# Fitting a minibinder to a helical face of CheY

How does a small protein grip a surface that mixes oily side chains with charges of both signs? This site on the chemotaxis protein CheY from Sporocytophaga has acidic residues at one end, basic residues at the other and nonpolar surface between them.

Target sequence: MEKVNCVLLVDDDEISNYLSERVIKKLEFSNKVKKSTNGEEALLYLAKHCCTFDDIYFPELILLDNNMPEMTGIEFLESLKAMNISTQDRMKVVVLTATANPKEEARMKELGISGFLTKPLTEEKLLEVVSTI

Starting binder, 79 residues: SRLEFIEFLFRQARALRDGNPGVGAALSGKLDRLRAAYDLVRPTVTPEEPEFDDFVNFFERELLKLIARMLRAIRRAAQ

Co-folded model of the target and the binder:
Amino acid sequence: MEKVNCVLLVDDDEISNYLSERVIKKLEFSNKVKKSTNGEEALLYLAKHCCTFDDIYFPELILLDNNMPEMTGIEFLESLKAMNISTQDRMKVVVLTATANPKEEARMKELGISGFLTKPLTEEKLLEVVSTI
Amino acid sequence: SRLEFIEFLFRQARALRDGNPGVGAALSGKLDRLRAAYDLVRPTVTPEEPEFDDFVNFFERELLKLIARMLRAIRRAAQ
Repeated sequence: MEKVNCVLLVDDDEISNYLSERVIKKLEFSNKVKKSTNGEEALLYLAKHCCTFDDIYFPELILLDNNMPEMTGIEFLESLKAMNISTQDRMKVVVLTATANPKEEARMKELGISGFLTKPLTEEKLLEVVSTI
Repeated sequence: SRLEFIEFLFRQARALRDGNPGVGAALSGKLDRLRAAYDLVRPTVTPEEPEFDDFVNFFERELLKLIARMLRAIRRAAQ
């Protein structure tokens, strides 16, 4: 995956969002970093930008945490699949989470994630995952 | 200095946590995670870099927010 116009961070954790944005900026990987602190907010953002001429706000990469209050990353992925977005093949979802639960990881892979990383995001982790997607 | 102020805020938050059982595990864990993130980033920034202002602004803001949340939790436990 080459440099993108927008990365969407879906995570209620301000510390993780700060560290991830810092890495993305240092690598100059994206023109824009959009932060959403809950899954519902992120789904509304996607609904707004999936069907407009404003491609610069469409997130070609999503970094998704699973451990969010009210809507987990798995629930977010299930809702995203149900939305049936026509531009979904342009959008890559990489999970970024503090702990690995094998059952949850398997479920996320069934839901079509492009990568799975542990927190914190680092330059090395980002370079490696985008080289494979 | 702004770095000395951040260390002062870390000391204040630690004192609130250590002195008050009303500060729960979630707030205590947030303090530990802020310290870990600060220690990770601090060696990689210098005052001359454009990133330095963002770095100090983030930690000042998050520590002040955390201290405010700790104080509210302590007041509620005292009721």

The binder's second and third helices face target D13 and E14 at the acidic end, I15, Y18 and L19 in the middle, and R22 and K26 at the basic end. Each candidate makes swaps in the binder, starting from the best design so far. All structures and binding changes here are computed predictions, not measurements.

## Along the target helix

Binder V41 rests against target R22, and binder K65 grazes target E14. Does V41E/K65H hurt predicted binding?

Result: Yes, severely. The model finds no reliable placement for the binder, so contacts cannot explain the loss. An acid near an arginine is evidently no guarantee of improvement.

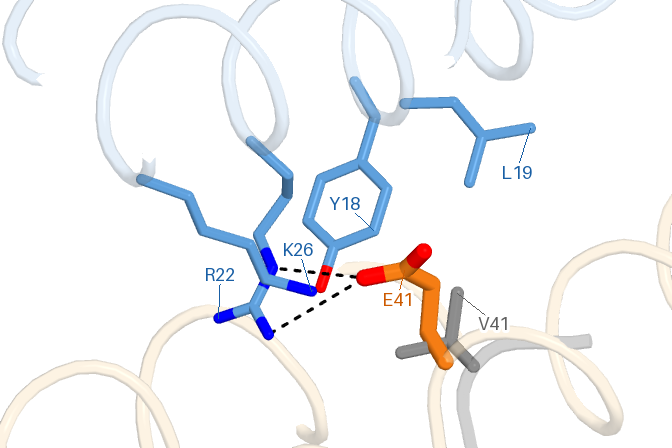
V41E beside target Y18, L19, R22 and K26, with the old side chain gray, the new one orange and target residues blue. Dashes in these pictures mark polar contacts in a single prediction; the text goes by what most predictions agree on, which may be fewer bonds.

Binder L40 brushes target L19 and P120, while binder A26 and V56 make no steady contact. Does A26P/L40M/V56A enhance, reduce or preserve predicted affinity?

Result: Predicted affinity is about the same, and the starting design stays. M40 still brushes target L19, suggesting that one long nonpolar side chain can replace another here.

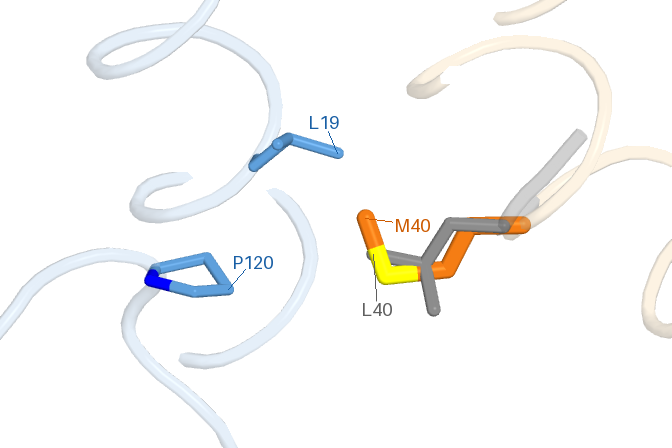
L40M beside target L19 and P120.

Binder F58 lies against target E14, I15 and Y18, while binder L40 has only its light contacts. Is L40A/F58Y bad news for binding?

Result: Yes, predicted binding suffers greatly, and no convincing complex forms. Tyrosine's added hydroxyl may be hard to bury, though shortening L40 could also contribute.

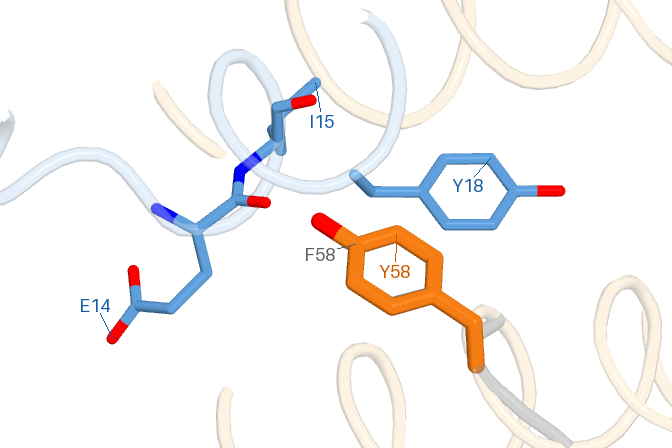
F58Y laid onto the earlier design's pose, with target E14, I15 and Y18.

## The charged ends and the ring between them

Binder T44 hydrogen-bonds to target R22, and binder E62 sits near another acid, target E14. Does T44E/E62Y hurt binding?

Result: No, it helps predicted binding, and this becomes the best design so far. E44 lies against target R22 and forms salt bridges with both R22 and K26. Y62 meets target I15, which binder K30 stops touching. Added attraction and relieved repulsion are both plausible reasons.

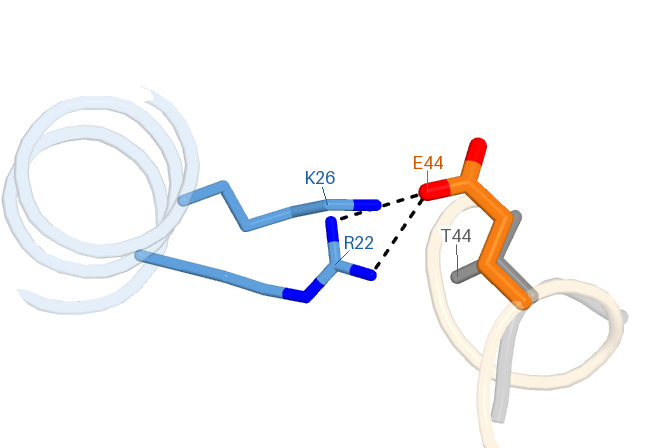
T44E beside target R22 and K26.

Binder R33 pairs with target D13 and, like binder F58 and Y62, covers target I15. How would you categorise R33K/F58S/Y62R: enhancing, reducing or neutral?

Result: Strongly affinity-reducing in the model, with no trustworthy pose. Trading two aromatic rings for polar side chains probably strips away nonpolar packing.

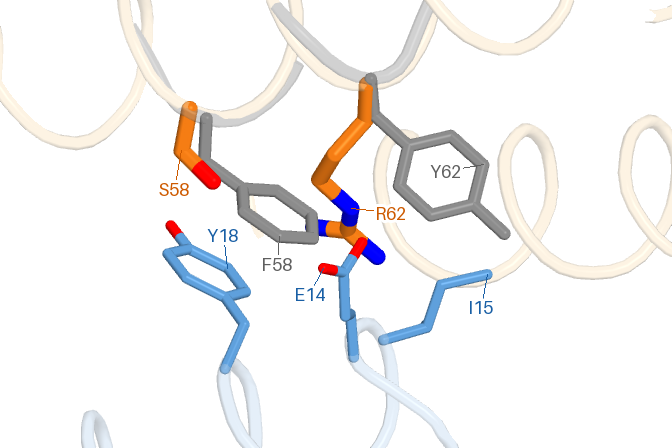
F58S/Y62R laid onto the earlier design's pose, with target E14, I15 and Y18.

Binder Y62 contacts target I15, binder L40 skims target L19, and binder A26 has no steady partner. Is A26P/L40M/Y62E bad news?

Result: No, predicted binding is essentially level, and the swaps are not kept. M40 grazes target P120. E62 is again near target E14, but binder K30 gains a salt bridge to that acid, perhaps compensating. This candidate differs from the earlier A26P/L40M/V56A only at positions 44 and 56, which points to T44E as a useful swap.

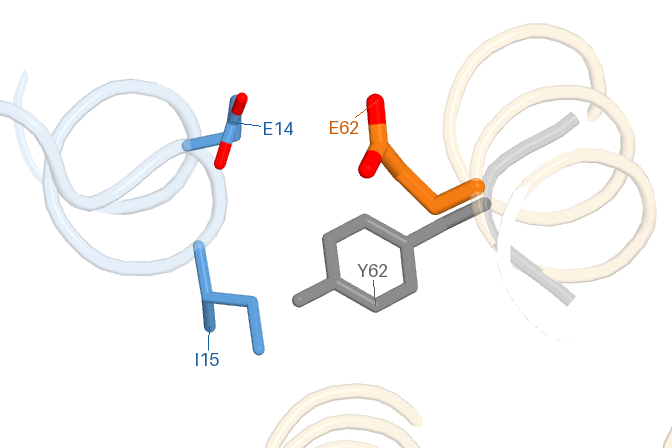
Y62E beside target E14 and I15.

Binder E44 bridges target R22 and K26, and binder F59 leans on target Y18. Does E44K/F59W hurt binding?

Result: Yes, predicted binding falls sharply, and the binder has no dependable placement. Lysine would face two positive charges, and tryptophan may be too bulky, so either could be responsible.

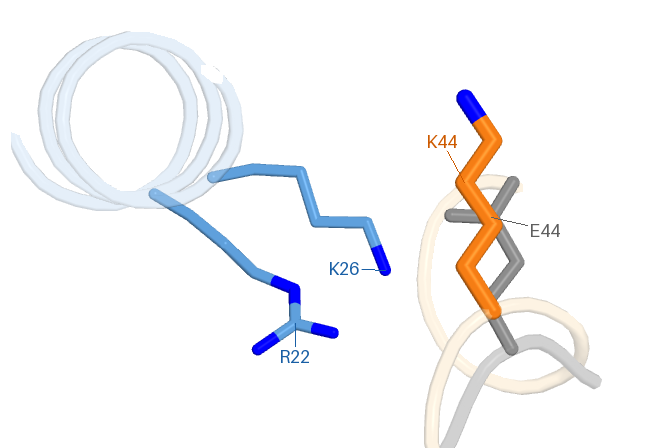
E44K beside target R22 and K26.

Binder F55 lightly touches target Y18, a residue that binder F58 also covers, while E44 holds the target's basic pair. Is E44N/F55T/F58Y affinity-enhancing, reducing or neutral?

Result: Greatly reducing, by prediction, with no reliable complex to inspect. Asparagine cannot form salt bridges, and F58Y appears in another large loss, but no swap is isolated.

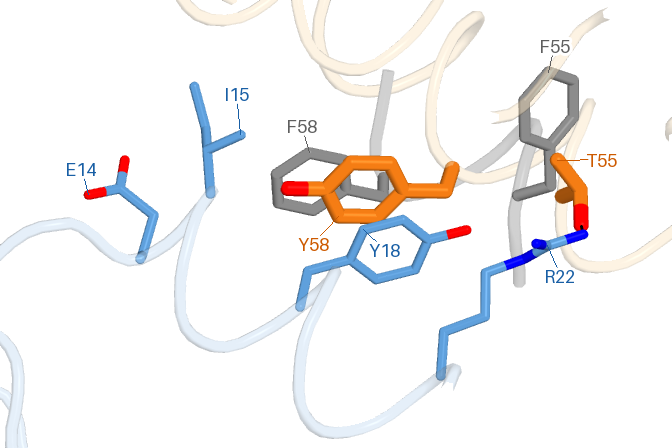
F58Y/F55T beside target E14, I15, Y18 and R22.

## The nonpolar middle and its edges

Binder S28 has no steady contact, L40 grazes target L19, and Y62 rests on target I15. Does S28A/L40E/Y62E spell trouble for binding?

Result: Yes, predicted binding suffers badly. Neither A28 nor E40 holds a contact. E62 presses against the like-charged target E14, while binder K30 regains target E14 and I15. Because Y62E is tolerated in an earlier candidate, suspicion falls on L40E, which puts a charge near a target leucine.

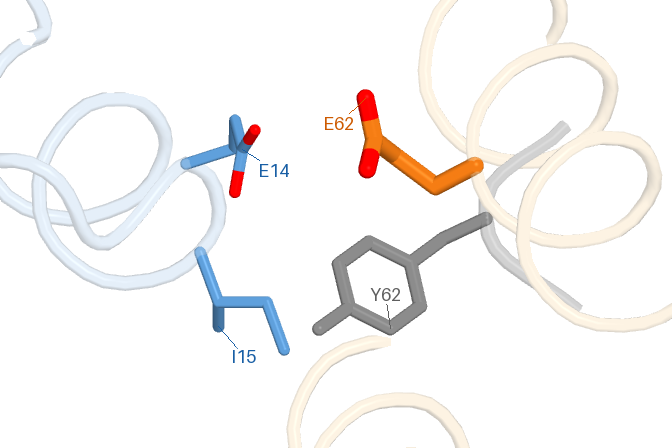
Y62E beside target E14 and I15.

Binder E51 forms a salt bridge with target R22, and binder F58 spans target E14, I15 and Y18. Does E51Y/F58A hurt binding?

Result: Yes, the predicted loss is large, and the model cannot settle on a pose. Removing a charge partner and a central ring together probably leaves too little to hold the helices on the target.

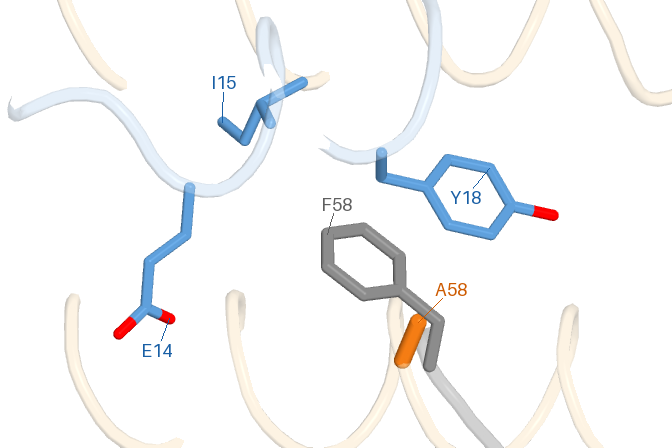
F58A beside target E14, I15 and Y18.

Binder F58 and F59 share target Y18, with F58 also reaching target E14 and I15. Would you class F58H/F59M as enhancing, reducing or neutral?

Result: Strongly reducing for predicted affinity. Both new residues touch target Y18, but H58 no longer reaches target E14 or I15. Binder Y62 spreads onto target E14 and Y18, while binder R33 and E44 lose their packing against target I15 and R22, respectively. A smaller, more polar ring seems a poor substitute at 58, though F59M may share the blame.

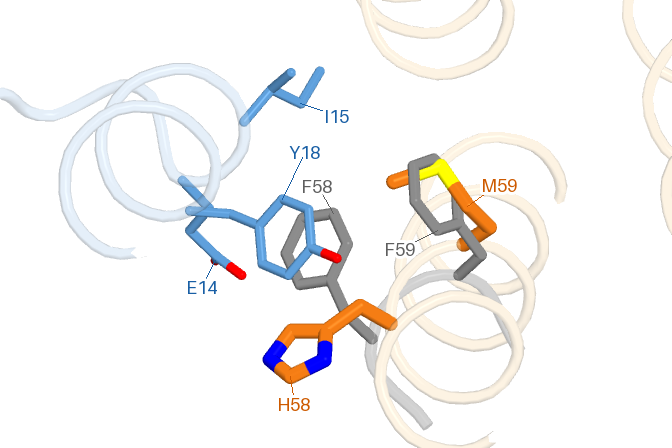
F58H/F59M beside target E14, I15 and Y18.

## Around the basic patch

Binder E44 pairs with target R22 and K26, binder D54 skims target Y18 and K25, and binder A25 has no steady partner. Is A25E/E44T/D54R bad news?

Result: Yes, predicted binding suffers. T44 offers target R22 a hydrogen bond in place of the salt bridges, R54 brings positive charge near target K25, and binder E25 makes no steady contact. A poorer charge match is the likely cause.

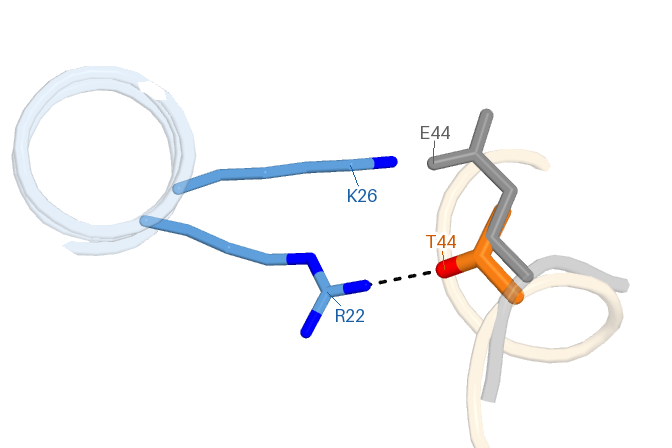
E44T beside target R22 and K26.

Binder L40 brushes target L19, one helical turn from binder E44 and its salt bridges. Does L40A/E44K hurt binding?

Result: Yes, modelled binding weakens. A40 loses touch with the target, and K44 lies against target R22, positive beside positive, which probably costs affinity. A pose survives, however, suggesting that F58Y and F59W contribute to the larger losses seen when each accompanies one of these swaps.

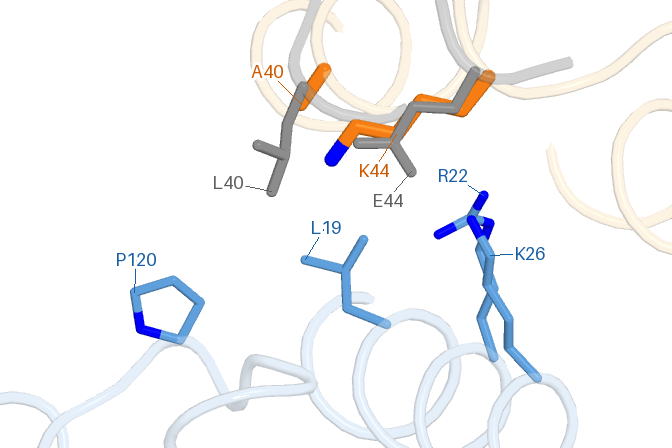
E44K/L40A beside target L19, R22, K26 and P120.

## Packing from target I15 to R22

Binder L34 and F58 both cover target I15, and F58 extends to target E14 and Y18. Does L34Y/F58I enhance, reduce or preserve affinity?

Result: It reduces predicted affinity, despite new contacts. I58 keeps the same partners, and Y34 retains target I15 while hydrogen-bonding to target D13. Binder V41 and E51 reach target Y18. However, binder R33 shifts its packing from target I15 to A98, and binder K65 loses a salt bridge with target E14. The altered shapes may fit less well, but the contacts do not settle the cause.

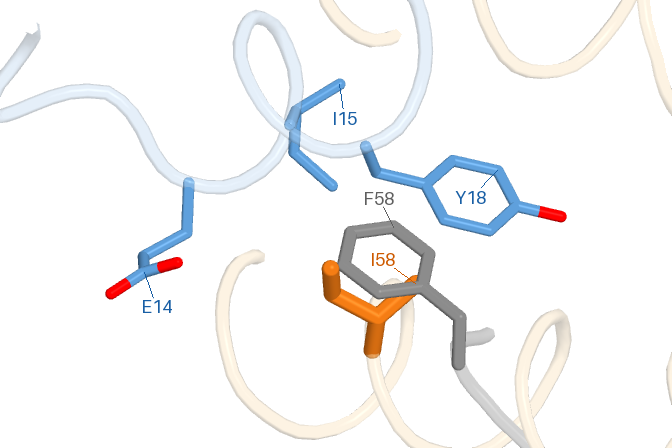
F58I beside target E14, I15 and Y18.

Binder Y62 sits on target I15, while binder Q12, in the first helix, makes no steady contact. Is Q12R/Y62V bad news for binding?

Result: No, good news: predicted binding rises, and this becomes the best design so far. V62 nestles against target E14, and binder K30 recovers both its salt bridge to that acid and its contact with target I15. A compact, uncharged residue may leave room for the lysine. R12 has no steady partner, though an indirect effect remains possible.

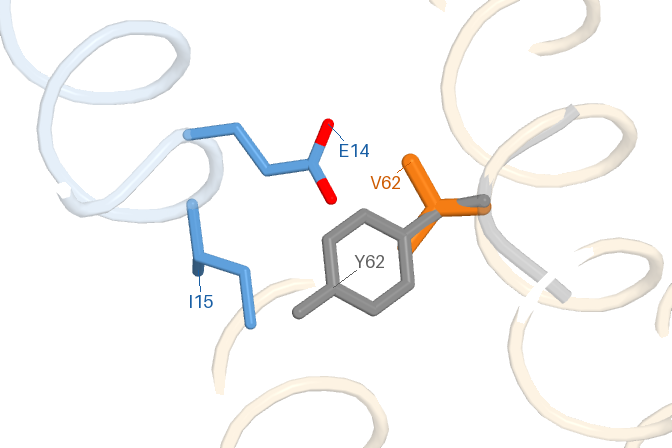
Y62V beside target E14 and I15.

Binder L40 just reaches target L19, and binder E51 pairs with target R22. Does L40Q/E51I hurt binding?

Result: Yes, predicted binding drops steeply. Q40 still brushes target L19, but I51 only grazes target R22. The lost salt bridge is a likely reason, with added polarity at position 40 another possibility.

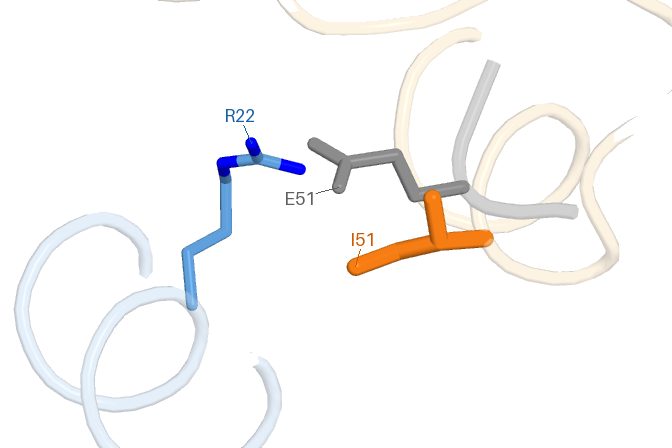
E51I beside target R22.

Binder L34 rests on target I15, while binder E4 in the first helix and E49 in a loop have no steady contacts. Is E4A/L34A/E49D affinity-enhancing, reducing or neutral?

Result: Affinity-enhancing in the model, and the swaps are kept. A34 only skims target I15 and binder R33 stops covering it, but binder L40 now sits firmly against target L19. Less bulk at 34 may let the helix settle differently, although none of these swaps is tested alone.

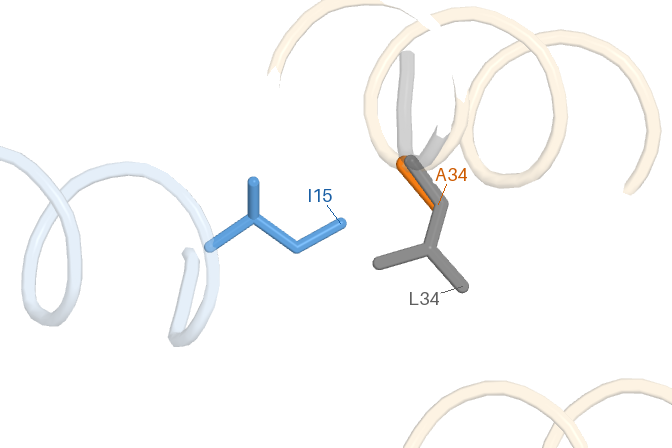
L34A beside target I15.

## The whole interface

That candidate is the best overall. It carries E4A/Q12R/L34A/T44E/E49D/E62V relative to the start, with far better predicted binding and a confidently modelled interface.

Final sequence: SRLAFIEFLFRRARALRDGNPGVGAALSGKLDRARAAYDLVRPEVTPEDPEFDDFVNFFERVLLKLIARMLRAIRRAAQ

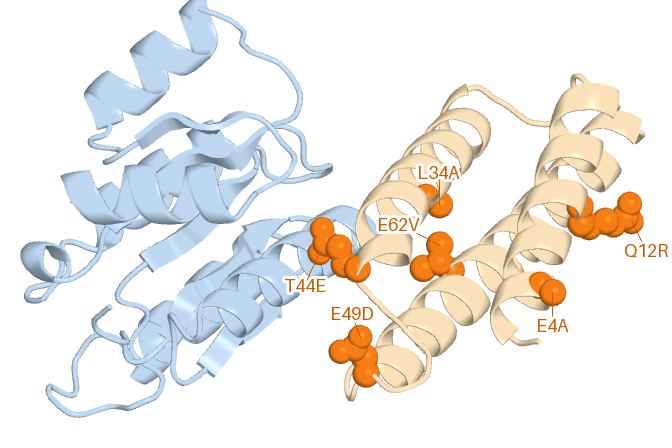
The final complex, with the target pale blue, the binder pale orange and side chains that differ from the start as orange spheres.

What does this target want from a binder? Because the swaps come in groups, the preferences at single positions are inferences. In the middle, the predictions favor phenylalanine at binder 58, across target E14, I15 and Y18, and at 59, against target Y18. Every candidate replacing either fares worse. Nonpolar binder residues complete the patch, with A37 and L40 on target L19 and V41 along target R22. Methionine appears tolerable at 40, whereas alanine, glutamate and glutamine occur there only in losing candidates.

At the ends, the predictions favor opposite charges: binder E44 and E51 for target R22, with E44 also reaching target K26, binder K30 and K65 for target E14, and binder R33 for target D13. Near the acidic end, the best design uses small uncharged residues, alanine at 34 and valine at 62. The predictions argue against disturbing the phenylalanine pair, removing the acids at 44 and 51, or pointing positive charge at the target's basic patch.